# Minibinder design against a TonB family protein

The target was a TonB family protein from Gammaproteobacteria.

Target sequence: MKFLIVFLMMSSILGCASTEKREAPKIAQKAAPFACKKPPQFPIAAIKKRIEGWVILEYSLDTEGYPFDMVVIDSSPEGYFEKTAIESMSSCRFKAPEDVVPGERLKFTLDFKYS

Starting binder: GYVIVRRGDDYIVLPALLNAVQTIELDGERIYIVTRYLREGDEQRADVIVYFEDQVDEVVLVQ

The predicted pose of the binder on its target:
């Protein structure tokens, strides 16, 4: 009994040591940008290391389709793409379906990748 | 609008609701950053894609 528990704990630790990339969850998204003033910048530090990743933003829209309270709610890897995602998508105007409730939190995903 | 990515006689056409193409130079290499705002079923996202100059001859944004 005790030896089985130790063996299972060791196996779990070894499995958890994996550094595989975490994939973005697939999220249904109600609103889409139709005009943006700033395209996302691909960070130079990421290009030099061939780092790819994703960012999920959360935001609300005012009555004119401008975003407010835009924040990163998830990203992988951390520390590369968050700032450029916020700066770019904050510069967009969005159109949302009529069933969007005022003040509703909306999500948007950016993927950063190589061809 | 759409983006045309050309290599030799081959073309890739990247249609999107909204597109942007940025060109940067890094260590003497030209790099194209193609942004596509996509609608596929229930998913709406932006893809930000790097093309290195040895992968493409030309990247053109067509409105």
């Amino acid at each position: 009994m005790k030896f089985l528990i130790v063996f299972l704990m060791m196996s779990s630790i070894l499995g958890c040591a994996s550094t595989e990339k975490r994939e973005a969850p697939k999220i249904a998204q109600k609103a889409a940008p139709f005009a943006c003033k700033k395209p996302p910048q691909f960070p130079i530090a990421a290009i030099k290391k061939r780092i790819e990743g994703w960012v999920i933003l959360e935001y609300s829209l005012d009555t004119e389709g401008y975003p407010f309270d835009m924040v990163v709610i998830d990203s992988s890897p951390e520390g590369y793409f968050e700032k450029t995602a916020i700066e770019s998508m904050s510069s967009c105007r969005f159109k949302a379906p009529e069933d969007v409730v005022p003040g509703e939190r909306l999500k948007f995903t950016l993927d950063f990748k190589y061809s | 609008g759409y983006v045309i990515v050309r290599r030799g006689d081959d073309y890739i056409v990247l249609p999107a609701l909204l597109n942007a193409v940025q060109t940067i130079e890094l260590d003497g290499e030209r790099i194209y950053i193609v942004t596509r705002y996509l609608r596929e079923g229930d998913e709406q996202r932006a893809d930000v894609i790097v093309y290195f100059e040895d992968q493409v001859d030309e990247v053109v944004l067509v409105q």

All structures and outcomes here were predicted computationally, and none was tested by experiment.

## The binder's sheet and its loops

The first mutant was L18I/D27E. Binder Leu18 had rested on target Ala35 and Cys36, while Asp27 grazed target Lys48. With both swapped in, the binder was predicted to bind much like the parent sequence (the best design so far), which was kept. Ile18 shifted to target Phe34, apparently trading one hydrophobic contact for another, and Glu27 stayed peripheral.

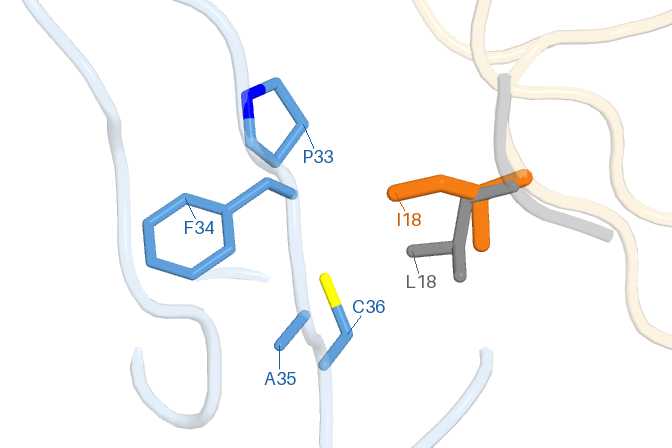
L18I beside target Pro33 to Cys36, with the old side chain gray, the new one orange and target residues blue. Here and below, any dashes link polar atoms that lie close in one sampled model; only those that persist from model to model count as bonds in the text.

In V48L/F52V, binder Val48 had touched target Pro40 and Phe112, and Phe52 had lain against target Ile47, Arg50 and Tyr114. The predicted effect on affinity was severely detrimental. Leu48 kept its backbone hydrogen bonds and also reached target Gln41 and Phe42, while Val52 made no stable contact. Leucine may have crowded the paired strands, though neither change was tested alone.

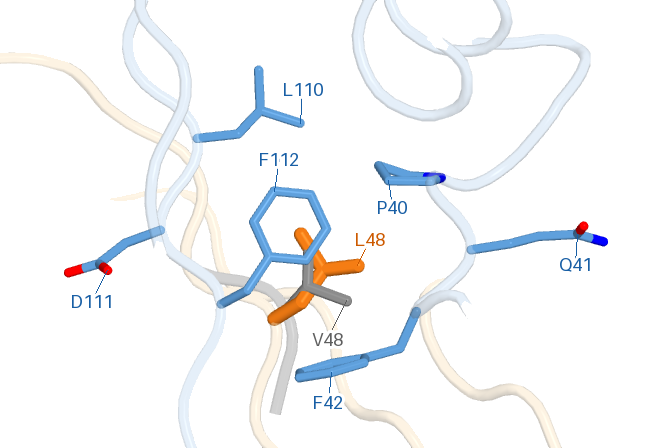
V48L among target Pro40, Gln41, Phe42 and Phe112.

Y37K/D42N replaced binder Tyr37, which touched target Pro33, Cys36 and Met89, and Asp42, which met target Ala28 and Gln29. Grafting these onto the parent sequence left its modelled grip about unchanged, and they were not kept. Both new residues only brushed the target, suggesting that the old contacts were dispensable.

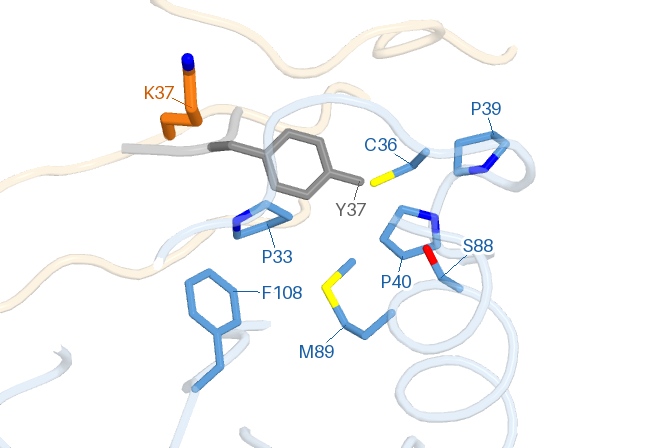
Y37K near target Pro33, Cys36 and Met89.

T35N/D42A/F52M altered binder Thr35, which sat on target Pro40, along with Asp42 and Phe52. With these in place, the target was predicted to be engaged worse than by the parent sequence. Asn35 still touched target Pro40 and Ala42 kept the backbone bond to target Gln29, but Met52 found no lasting partner. The more polar asparagine may have suited the proline poorly.

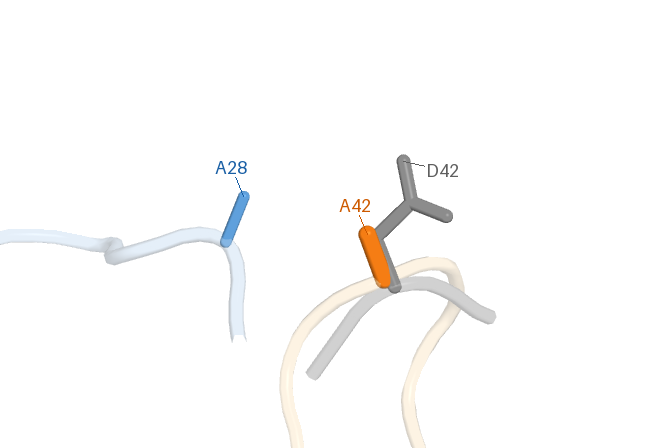
D42A beside target Ala28.

P15R/F52R changed binder Pro15, which had no stable contact, and Phe52, which lay on target Ile47, Arg50 and Tyr114. Predicted binding improved for this variant, and it became the parent sequence. Arg15 stayed unengaged and Arg52 sat near the like-charged target Arg50, so their contacts did not explain the gain. Elsewhere, binder Leu17 picked up target Phe34, Ala35 and Cys36.

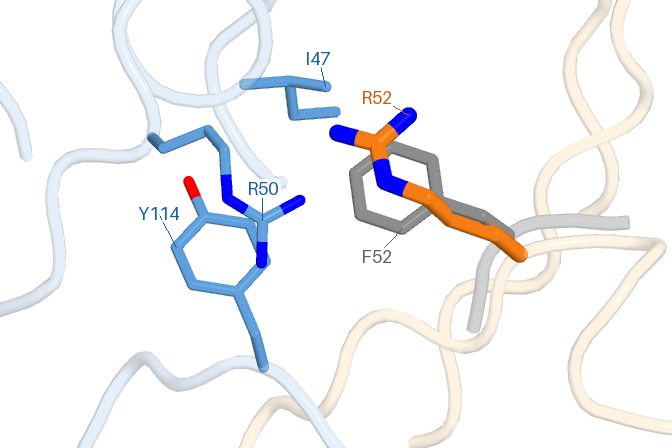
F52R near target Ile47, Arg50 and Tyr114.

In V50S/Q55H, binder Val50 had touched target Phe42, Ile47 and Tyr114, and Gln55 had hydrogen-bonded to target Ser115. Swapping these in gave a weaker predicted binder. Ser50 kept the strand pairing but lost target Ile47, and His55 only skimmed target Ser115. A small polar side chain probably fitted this hydrophobic patch poorly.

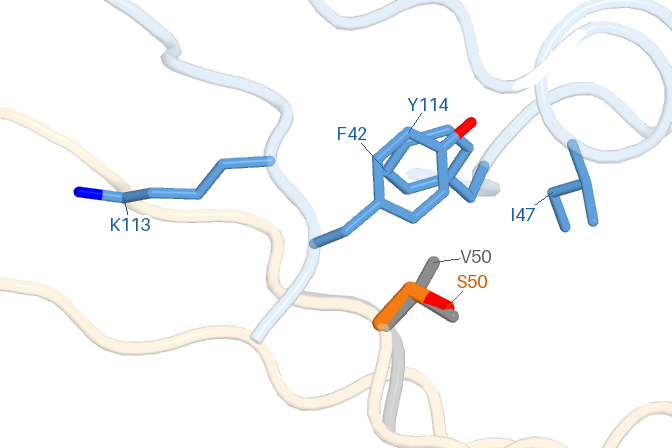
V50S among target Phe42, Ile47 and Tyr114.

## The target's proline-rich stretch and neighbouring surfaces

In Q22M/R45G, binder Gln22 had touched target Pro39 and hydrogen-bonded to target Pro40 and Gln41, while Arg45 leaned on target Thr109. Essentially no effect on affinity was predicted, and the parent sequence stayed. Met22 lay against target Pro39 and Gln41, and Gly45 made a backbone bond to target Thr109, perhaps offsetting the losses.

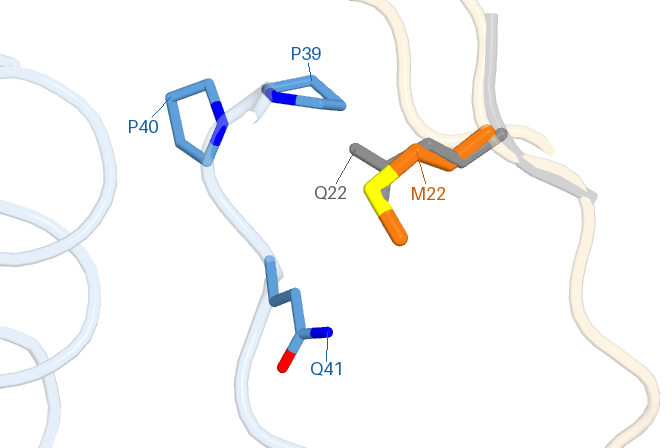
Q22M beside target Pro39, Pro40 and Gln41.

N19V/Q44A replaced two binder amides: Asn19 had hydrogen-bonded to the target backbone at Cys36 and Lys37, and Gln44 had done so at Gln29. Adding the pair left the computed grip about the same, and it was not adopted. Val19 disengaged, while Ala44 still met target Gln29 and Ala32. New packing by binder Leu18 and Ala20 may have compensated.

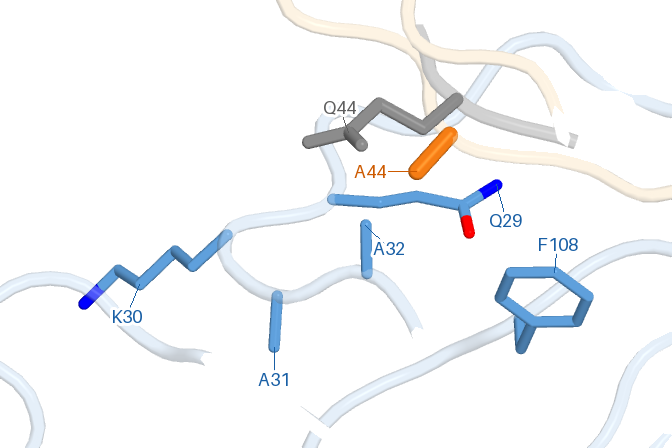
Q44A near target Gln29, Ala32 and Phe108.

Q22S/R45L returned to binder Gln22, beside target Pro39 to Gln41, and Arg45, on target Thr109. With these in place, modelled engagement was worse than for the parent sequence. Leu45 retained its neighbour, but Ser22 lost steady contact. Since methionine had been tolerated, serine was probably too short to reach.

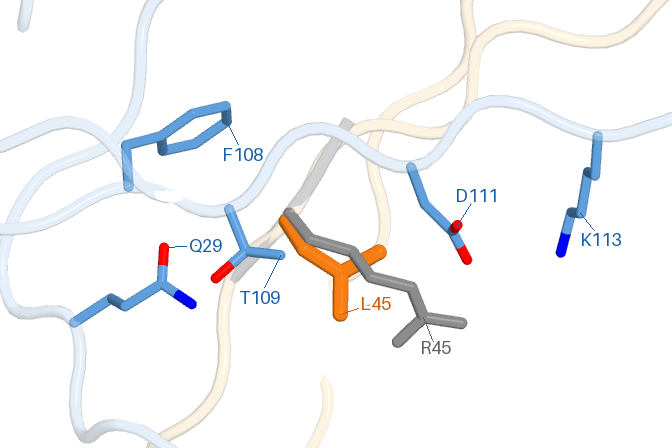
R45L near target Thr109, Asp111 and Lys113.

L26M/R45E changed binder Leu26, which rested on Ile47 and Lys48 of a target helix, together with binder Arg45. For this variant, binding was predicted to deteriorate. Met26 added target Ile44, whereas Glu45 made only glancing contacts. Glutamate may have been repelled by target Asp111, the arginine's salt-bridge partner in the starting design.

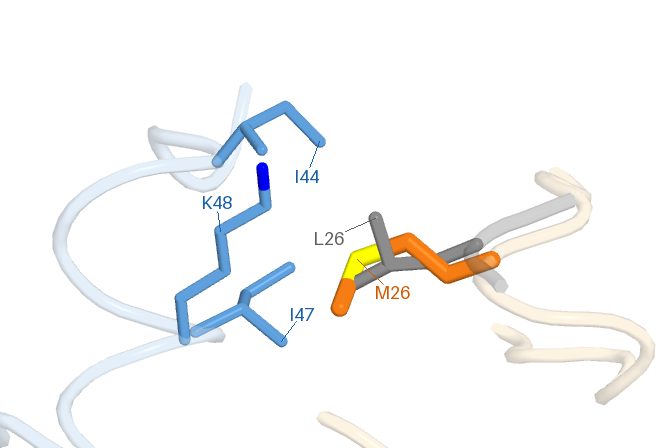
L26M against target Ile44, Ile47 and Lys48.

## The surface around target Ala32 and Phe108

In D9N/Q44V, binder Asp9 had no regular partner, and Gln44 had hydrogen-bonded to target Gln29 and touched target Ala32. The swap produced a stronger predicted binder, which became the parent sequence. Asn9 remained unengaged, Val44 nestled against the same two target residues, and binder Leu18 took over from Leu17 around target Phe34. Valine's preference for strands may have helped, though its contribution was not isolated.

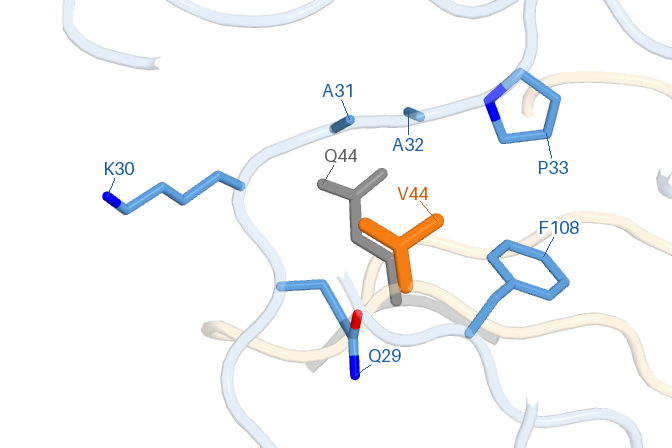
Q44V near target Gln29, Ala32 and Phe108.

L18Y/V44I enlarged binder Leu18, now on target Pro33, Phe34 and Ala35, and Val44, on target Gln29 and Ala32. The computed effect on affinity was detrimental. Ile44 kept both neighbours, but Tyr18 merely grazed target Cys36, making the lost leucine packing the likelier cause.

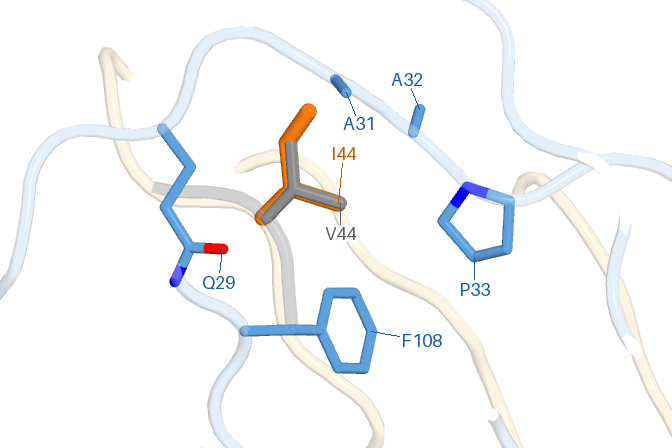
V44I near target Gln29, Ala32 and Phe108.

V44Q/R52F restored two starting residues. Binder Val44 had touched target Gln29 and Ala32, and Arg52 by now hydrogen-bonded to the backbone of target Ile47. Grafting these onto the parent sequence loosened its predicted grip. Phe52 regained its old contacts and Gln44 bonded to target Gln29, but binder Leu18 lost its packing. This suggested that Val44, Arg52 or both had contributed to the earlier gains.

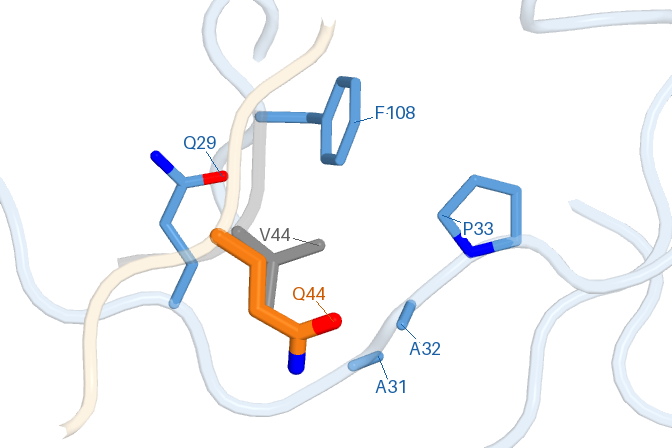
V44Q beside target Gln29, Ala32 and Pro33.

D27T/V44M changed binder Asp27, just within reach of target Lys48, and Val44 again. With both in place, the target was expected to be engaged about as well as by the parent sequence, which was retained. Thr27 had no stable contact, while Met44 extended to target Pro33 and Phe108. The extra reach apparently added little.

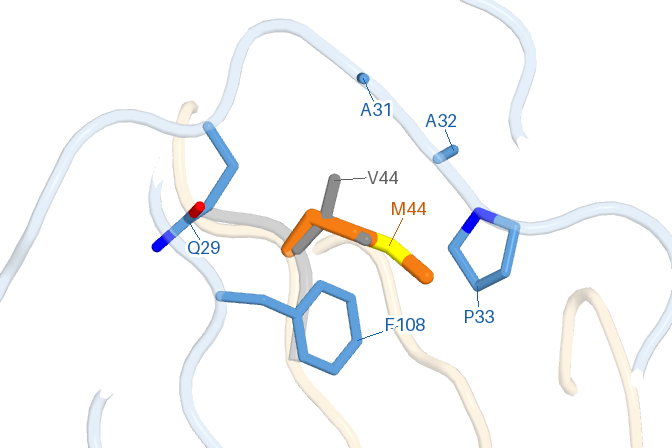
V44M among target Gln29, Ala32, Pro33 and Phe108.

## The paired strands and their flanks

In L17F/A46I/D47N, binder Leu17 had brushed target Ala32, Ala46 had sat against target Phe108 and Leu110, and Asp47 had formed a salt bridge with target Lys113. Predicted binding deteriorated for this variant. Phe17 reached target Cys36, Pro40 and Met89, Ile46 added target Pro33, and Asn47 hydrogen-bonded to target Asp111. Crowding or the missing salt bridge may have outweighed these additions.

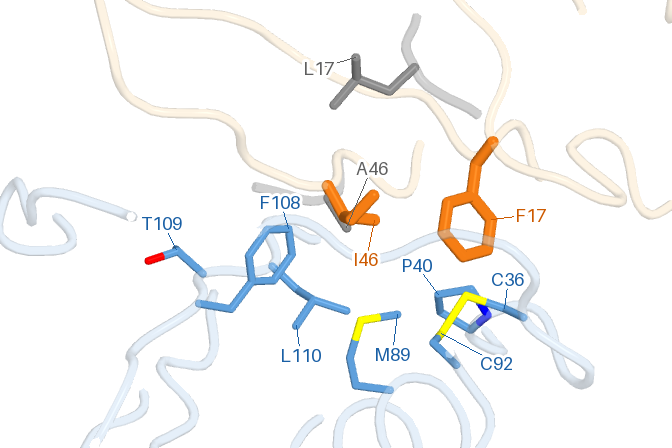
A46I and L17F among target Cys36, Pro40, Met89, Phe108 and Leu110.

A16G/N19V/Q55E changed binder Ala16 and Asn19, neither then in steady contact, and Gln55, which hydrogen-bonded to target Ser115. With these swapped in, the binder ended up stronger in the prediction and became the parent sequence. Gly16 and Val19 stayed unengaged, Glu55 kept the hydrogen bond, and binder Arg45 gained a salt bridge to target Asp111. The changed residues' own contacts did not explain the improvement.

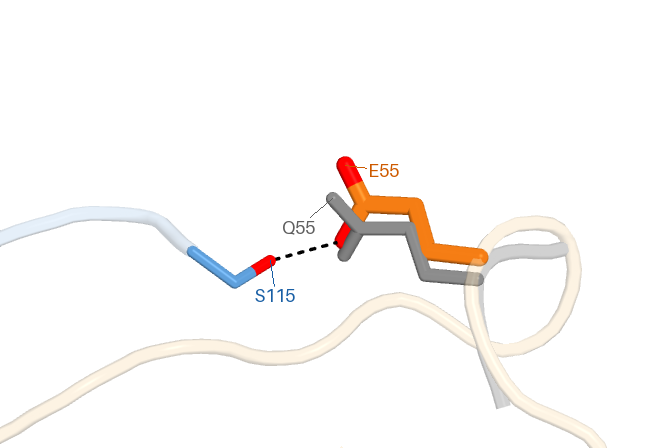
Q55E beside target Ser115.

L18Y/I33R/I49D replaced three hydrophobic binder residues: Leu18 on target Pro33 to Ala35, Ile33 on target Phe42, and Ile49 on target Lys113 and Ser115. The predicted effect on affinity was severely detrimental. The binder could not be placed reliably, so no new contacts could be read. Charges at two packing positions may have disrupted the interface or the fold.

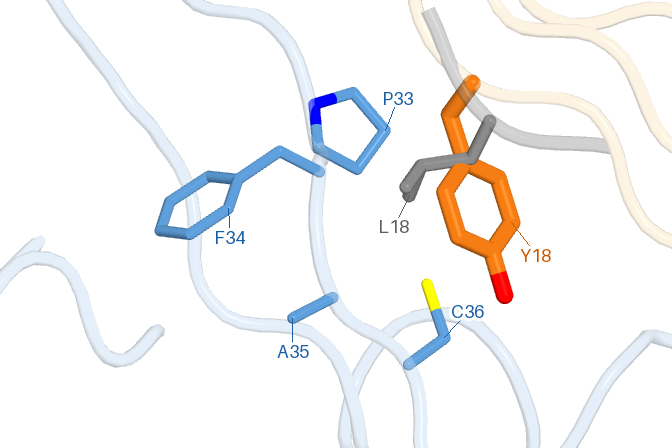
L18Y with target Pro33, Phe34, Ala35 and Cys36.

## The whole interface

The best design carried D9N/P15R/A16G/N19V/Q44V/F52R/Q55E. It was predicted to bind far better than the starting binder, with a confidently modelled interface.

Final binder: GYVIVRRGNDYIVLRGLLVAVQTIELDGERIYIVTRYLREGDEVRADVIVYREDEVDEVVLVQ

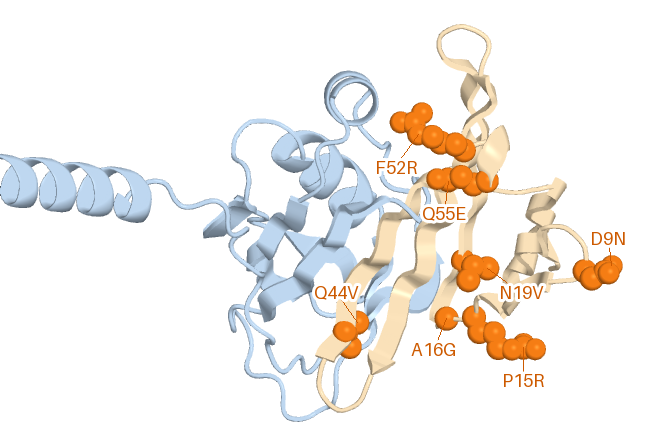
The final complex, with the target pale blue, the binder pale orange and side chains that differ from the start as orange spheres.

The predictions favored a binder strand whose residues 46, 48 and 50 paired through the backbone with target Thr109 to Ser115. Compact hydrophobic side chains suited this strand, as in binder Val44, Ala46, Val48 and Val50. Between them, binder Arg45 and Asp47 complemented target Asp111 and Lys113.

Around the strand, the predictions favored aliphatic binder residues at 18, 26, 33 and 49, threonine at 35, and a side chain at 22 long enough to reach target Pro39. Binder Arg52 and Glu55 accompanied gains, although every mutant combined changes, so single-position preferences remained inferences.

Predicted binding suffered in mutants with extra bulk at binder positions 18, 46 or 48, serine at 22 or 50, glutamate at 45, or charges at 33 and 49, making these the changes to avoid.